# Side-chain substitutions in a minibinder for ApaG

The target was the Co2+/Mg2+ efflux protein ApaG from Cytophagales: MTEAYSNGFLITVDTTHLPEFELNPPYKHFFSYQITIKNLSNQPGQLVSRFWEIIDGVGSKETVKGLGVVGQQPVIESGNSFTYTSGCPLVSSIGKMSGHYVFLNLEDQSTFKVEIPAFELIPAYHLN

The starting design was a 63-residue minibinder: RPDELQRLFLVDLIDEDGRPRQGFLLRVINLRTGEIRERVVYLDRSPPVPASRVTILTARPVL

Predicted complex (target, then binder):
Amino acid sequence: MTEAYSNGFLITVDTTHLPEFELNPPYKHFFSYQITIKNLSNQPGQLVSRFWEIIDGVGSKETVKGLGVVGQQPVIESGNSFTYTSGCPLVSSIGKMSGHYVFLNLEDQSTFKVEIPAFELIPAYHLN
Amino acid sequence: RPDELQRLFLVDLIDEDGRPRQGFLLRVINLRTGEIRERVVYLDRSPPVPASRVTILTARPVL
Repeated sequence: MTEAYSNGFLITVDTTHLPEFELNPPYKHFFSYQITIKNLSNQPGQLVSRFWEIIDGVGSKETVKGLGVVGQQPVIESGNSFTYTSGCPLVSSIGKMSGHYVFLNLEDQSTFKVEIPAFELIPAYHLN
Repeated sequence: RPDELQRLFLVDLIDEDGRPRQGFLLRVINLRTGEIRERVVYLDRSPPVPASRVTILTARPVL
């Protein structure tokens, strides 16, 4: 579990290797990640977009940009959380993800970034 | 394979018991024949199932 705090928001990430999910080449490994976004500020925010950097352990780097998360642009009130799960396929057995969300402050219409902590995608058998 | 396309989705679904669940869908399309093969892995790591055993409600690309 990895956490980051920025601009009044706490991001928590938990990852799981799914070895039972056999992928076709070139991908060999699949990881799920669960993200909790907690608004610790005093103002409501709406998640607008996401940005990912993905490092596959052989050194390839991919970026992903898109609107919302899992087809949603949630409004997160002060003190509330939003939790979602998605996944990342890798060619290698080890990788890393990092990025940010763009949020809209619903009181003043400004935008701001919320940091996503860098986290590793490592199978349990590599940790032994 | 130039004749196969692989796509991964996060899905909301109804399982064999009629319960709402989430999972990942692997869809493989044979571009030469148009055949689609699909299977589902649940988020709670229940045994994988063919997609024909569940009802897919929504599908979004992973990442």

The site on ApaG combined strand residues, including F30, I54, V64 and the stretch from T85 to P89, with loop residues at L18 to N24 and V70 to G71. All structures and binding changes here were computed by a model, not measured. Each step edited the current lead, meaning the best design so far.

## Step 1: R45→L

In a binder loop, R45 lay against target L18 and formed a salt bridge with E20. According to the prediction, leucine made the binder about as good at holding the target, so the current lead stayed. L45 touched target T16 and L18, perhaps offsetting the lost charge pair with nonpolar contact.

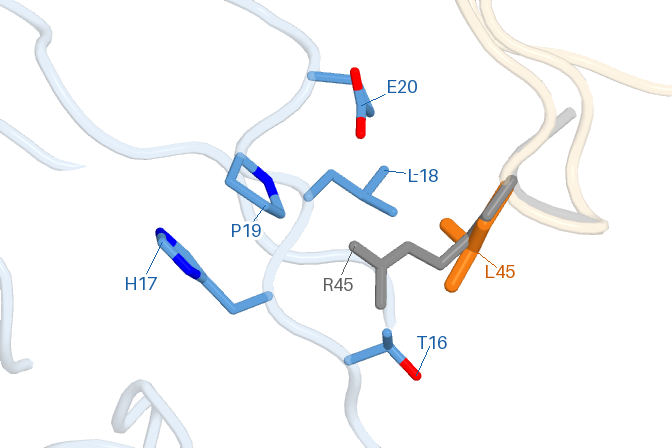
R45→L near target T16, L18 and E20, with the old side chain gray, the new one orange and target residues blue. Each close-up shows one of several predicted models, with close polar atoms joined by dashes; the discussion ignores those that don't recur across predictions.

## Step 2: L63→H

The binder's terminal L63 nestled among target I54, V64, C88 and M97, with backbone hydrogen bonds to R50, W52, S86 and G87. Compared with the current lead, histidine produced looser predicted binding. No reliable pose emerged, but a polar ring plausibly suited this greasy pocket poorly.

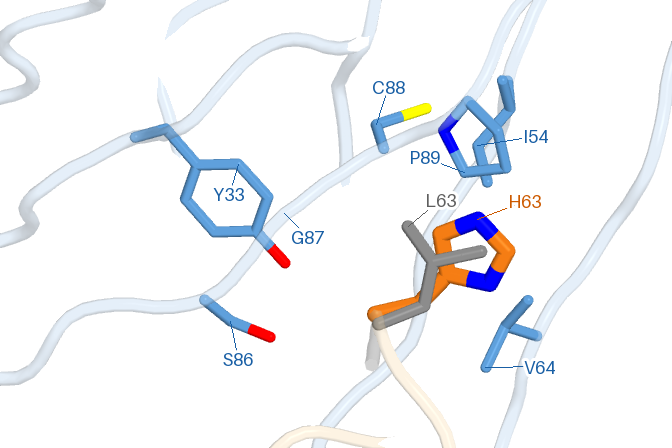
L63→H near target I54, V64 and C88.

## Step 3: R45→G

Glycine removed the binder side chain that reached target L18 and E20. With it installed, the design was expected to be an inferior binder. Its placement was uncertain. Unlike leucine, glycine offered nothing to rest on L18, and it may also have loosened the loop.

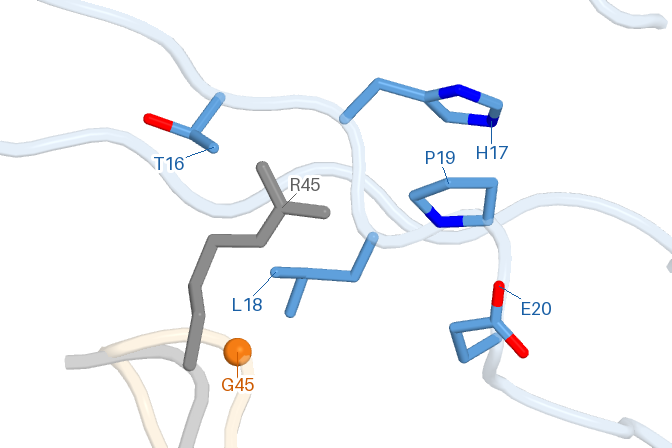
R45→G near target L18, P19 and E20.

## Step 4: L10→H and L63→Y

Binder L10, on the first strand, touched target V70, while L63 occupied the pocket by target I54 and V64. Predicted binding after both substitutions was reduced. The model could not place this variant confidently, and neither change could be blamed alone.

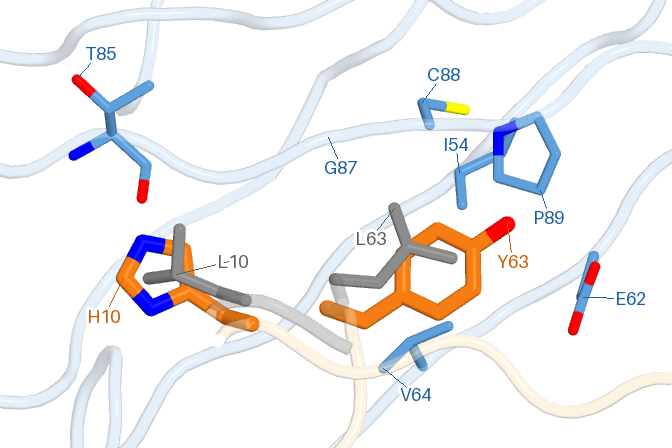
L10→H and L63→Y with target I54, V64 and T85.

## Step 5: L10→V

Binder L10, the neighbor of target V70, was shortened to valine. Computed affinity went up sharply, and this variant became the current lead.

V10 only grazed target V70, T85 and S86, while binder R45 gained packing against target P19 and E20. Those contacts hardly explained so large a gain. Valine favors strands, and its compact shape may have let the binder seat better.

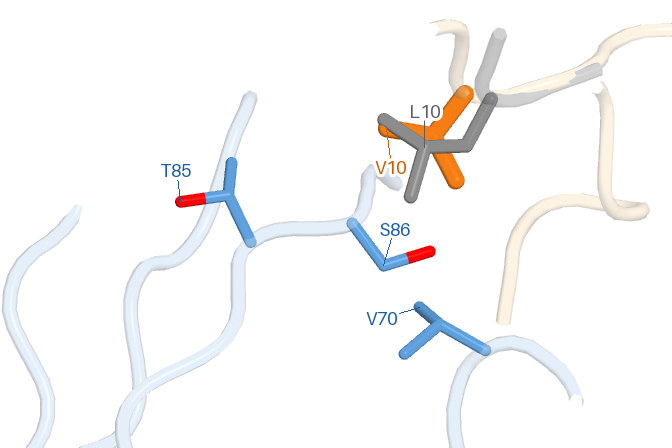
L10→V near target V70, T85 and S86.

## Step 6: L8→G and L26→V

Binder L8, on the first strand, touched target F21, L23, F30 and P89; binder L26, on the second, shared F21 and L23. With both trimmed, modelled affinity fell steeply. There was no dependable pose. Losing cover over this hydrophobic patch was a likely cause, though each substitution's share was unknown.

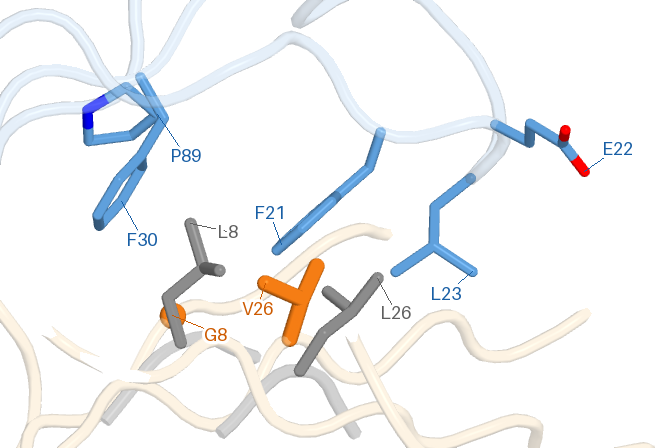
L8→G and L26→V near target F21, L23, F30 and P89.

## Step 7: V10→F

An aromatic ring replaced binder V10, which had brushed target V70, T85 and S86. According to the prediction, this made the binder far worse at holding the target.

F10 pressed against target T85. Binder R60 lost target G71 but gained a hydrogen bond to the V70 backbone, and other contacts appeared too. The contacts alone did not explain the loss; the ring may have been too bulky.

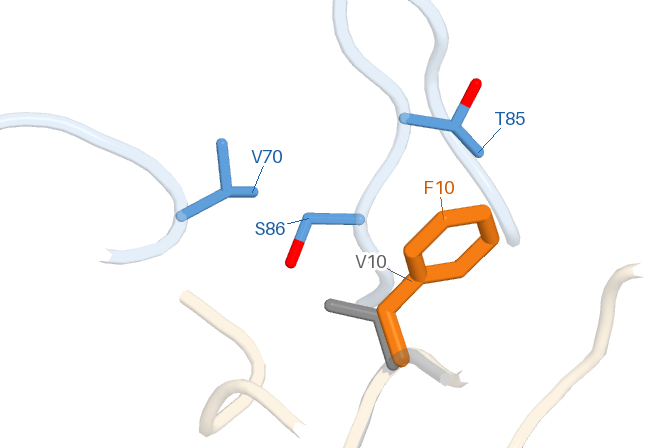
V10→F near target V70, T85 and S86.

## Step 8: L63→F

Phenylalanine replaced binder L63 among target I54, V64, C88 and M97. Relative to the current lead, it gave looser modelled binding. F63 kept the backbone hydrogen bonds and added another to target Y33, but touched P89 instead of M97. That suggested the pocket selected for shape as well as hydrophobicity.

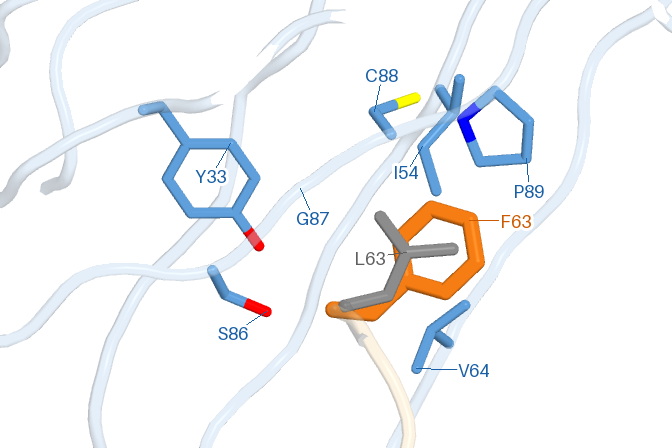
L63→F near target Y33, I54, V64 and P89.

## Step 9: F24→Q and L63→V

Binder F24, on the second strand, spanned target L18, F21, F30, S32, S86 and G87. It became glutamine, while the pocket-filling L63 became valine. With these installed, the design was predicted to be a far inferior binder.

No trustworthy pose resulted. Both substitutions removed nonpolar surface, so either or both could have been responsible.

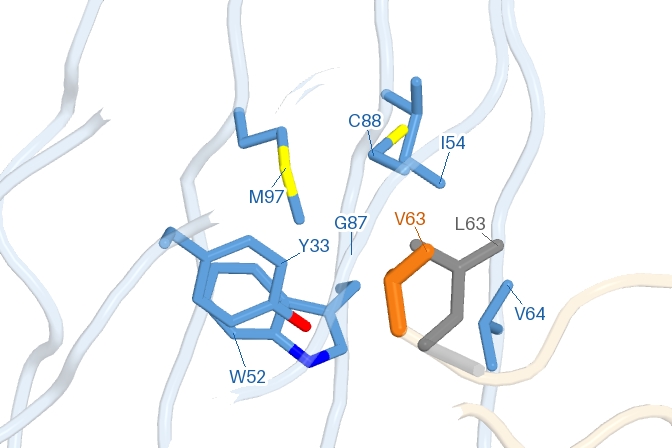
L63→V near target I54, V64, C88 and M97.

## Step 10: Q22→H

Binder Q22, on the second strand, only skimmed target T85. Predicted binding after the change to histidine was essentially unchanged, and glutamine stayed. H22 found no consistent partner on the target, suggesting a peripheral position.

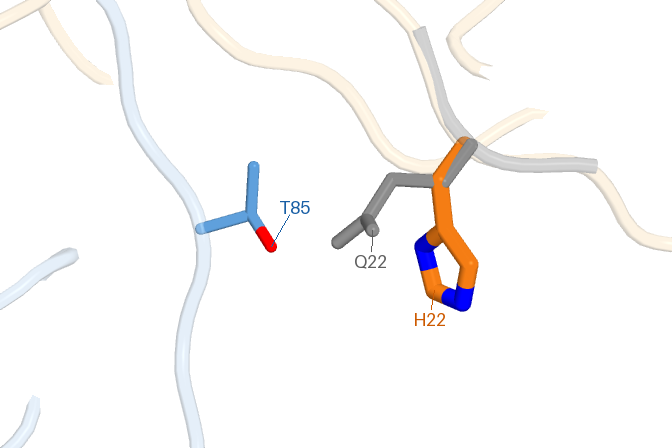
Q22→H near target T85.

## Step 11: R39→K and V62→S

Binder R39, on the third strand, by now made only glancing contact with target E22, while V62, in the binder's terminal loop, rested on target G87. Computed affinity went far down with this pair. The bound arrangement was unresolved. Serine may have sacrificed a snug nonpolar contact, but lysine's role could not be separated.

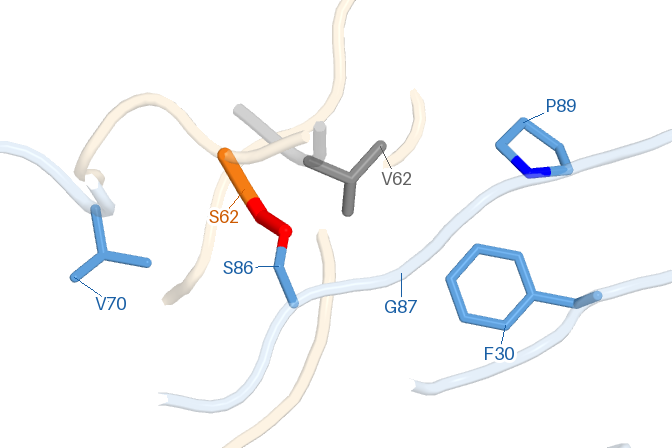
V62→S near target F30, G87 and P89.

## Step 12: V62→Q

Binder V62, lying on target G87, was changed alone to glutamine. Predicted affinity fell a long way. The model settled on no firm pose, but a longer, polar side chain probably fitted badly so close to the target's backbone.

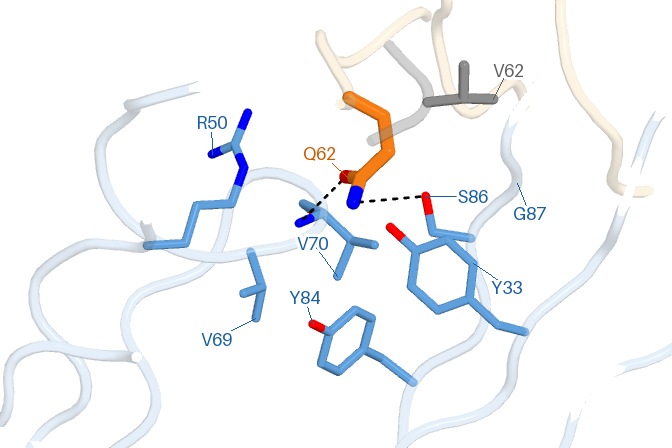
V62→Q with target V70, S86 and G87.

## Step 13: V10→E

Glutamate put a negative charge where binder V10 lightly met target V70, T85 and S86. According to the model, the binder became much worse at holding the target.

E10 touched target V70 and hydrogen-bonded to S86. However, binder R45 lost its packing against target P19 and E20, and binder L63 lost its backbone hydrogen bond to target W52. Accommodating a longer, charged group may have cost more than the new bond returned.

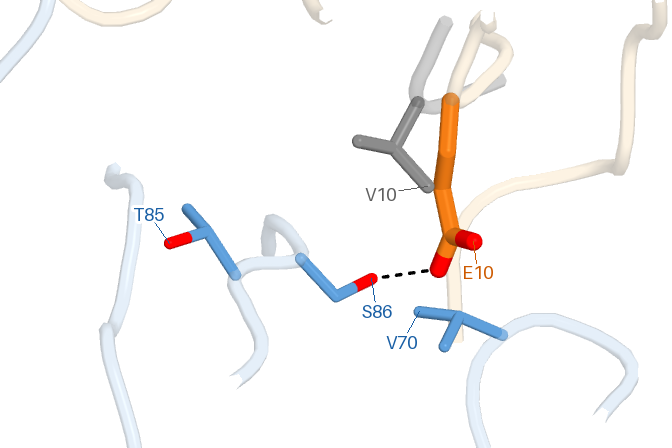
V10→E near target V70, T85 and S86.

## Step 14: V62→L

Leucine added a carbon to binder V62, over target G87, while keeping it nonpolar. Compared with the current lead, it produced far looser predicted binding.

L62 reached target F30 and P89 as well as G87. Its binder neighbor L63 gained target Y33 but lost M97 and the backbone-to-backbone hydrogen bond with G87, and binder R60 lost target G71. The extra bulk seemed to have displaced the binder's tail.

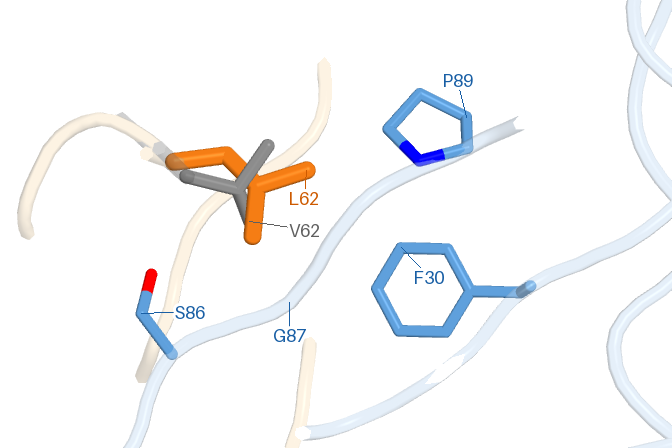
V62→L near target F30, G87 and P89.

## Step 15: V41→Y and L43→I

Binder V41, on the third strand, touched target F21, and L43, in the following loop, touched target T85. With both substitutions installed, the design was expected to be a superior binder, and it became the current lead.

Y41 lay against target E20 and F21 and hydrogen-bonded to the E22 backbone, while I43 kept the T85 contact. Binder Q6 gained target L23, and binder L26 lost target F21. Tyrosine's reach and hydroxyl offered a plausible explanation, but neither substitution was tested alone.

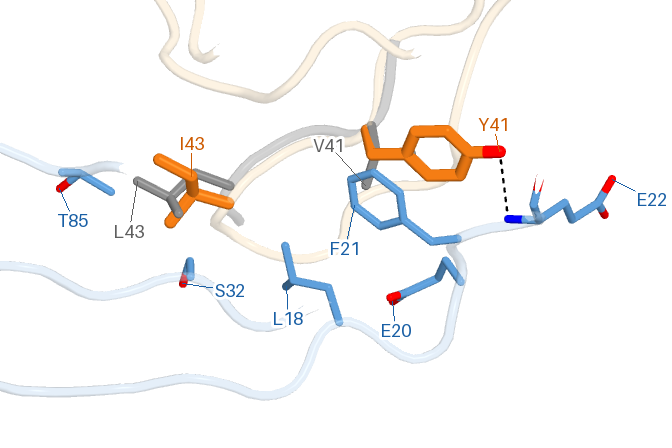
V41→Y and L43→I near target E20, F21, E22 and T85.

## Step 16: L26→R

Binder L26, now touching only target L23, was replaced with arginine. Predicted binding improved, and the substitution was carried forward.

R26 lay along target F21 and E22, formed a salt bridge with E22, and hydrogen-bonded to its backbone and to N24. Arginine probably suited this loop by offering both a nonpolar stem for the ring and a positive tip for the acid.

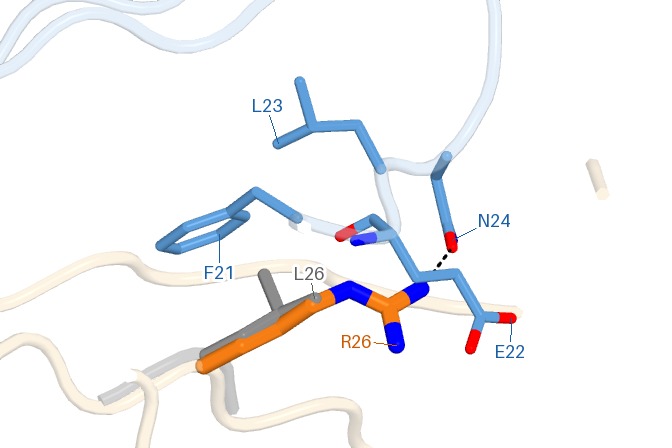
L26→R near target F21, E22, L23 and N24.

## Step 17: R45→Q

Neutral glutamine replaced binder R45, which ran along target L18, P19 and E20 and paired with the E20 charge. Modelled affinity stayed about where it was, so arginine remained. Q45 touched only target L18. As with leucine, keeping that contact appeared to be enough.

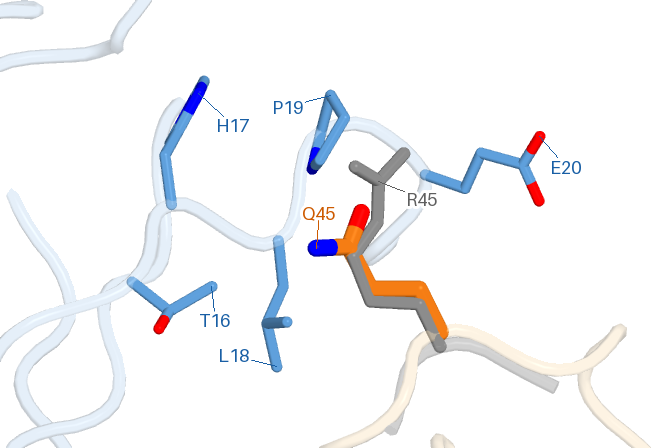
R45→Q near target L18, P19 and E20.

## The resulting design

The best design, from step 16, carried L10→V, L26→R, V41→Y and L43→I. It was predicted to bind far better than the start, with a confidently modelled interface.

Its sequence was: RPDELQRLFVVDLIDEDGRPRQGFLRRVINLRTGEIRERVYYIDRSPPVPASRVTILTARPVL

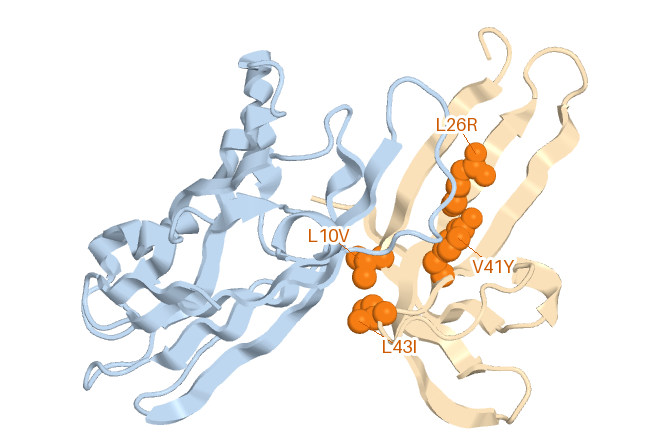
The whole complex, with the target pale blue, the binder pale orange and side chains that differ from the start as orange spheres.

## What ApaG wanted from a binder

The predictions favored a hydrophobic center, with binder L8 and F24 covering target F21 and F30, although these positions were changed only in paired substitutions. At binder position 63, they preferred leucine to histidine or phenylalanine for the pocket lined by target I54, V64, C88 and M97.

Along the target's E20 to N24 loop, they favored long side chains able to both pack and hydrogen-bond: binder R26, and Y41 as tested with I43. Binder position 45 accepted arginine, leucine or glutamine, all of which reached target L18, but fared worse with glycine. Binder position 22 tolerated histidine.

Facing the target's T85 to G87 strand, the predictions favored compact valines at binder positions 10 and 62. Larger side chains, whether nonpolar or polar, were the ones to avoid there, even when they added contacts.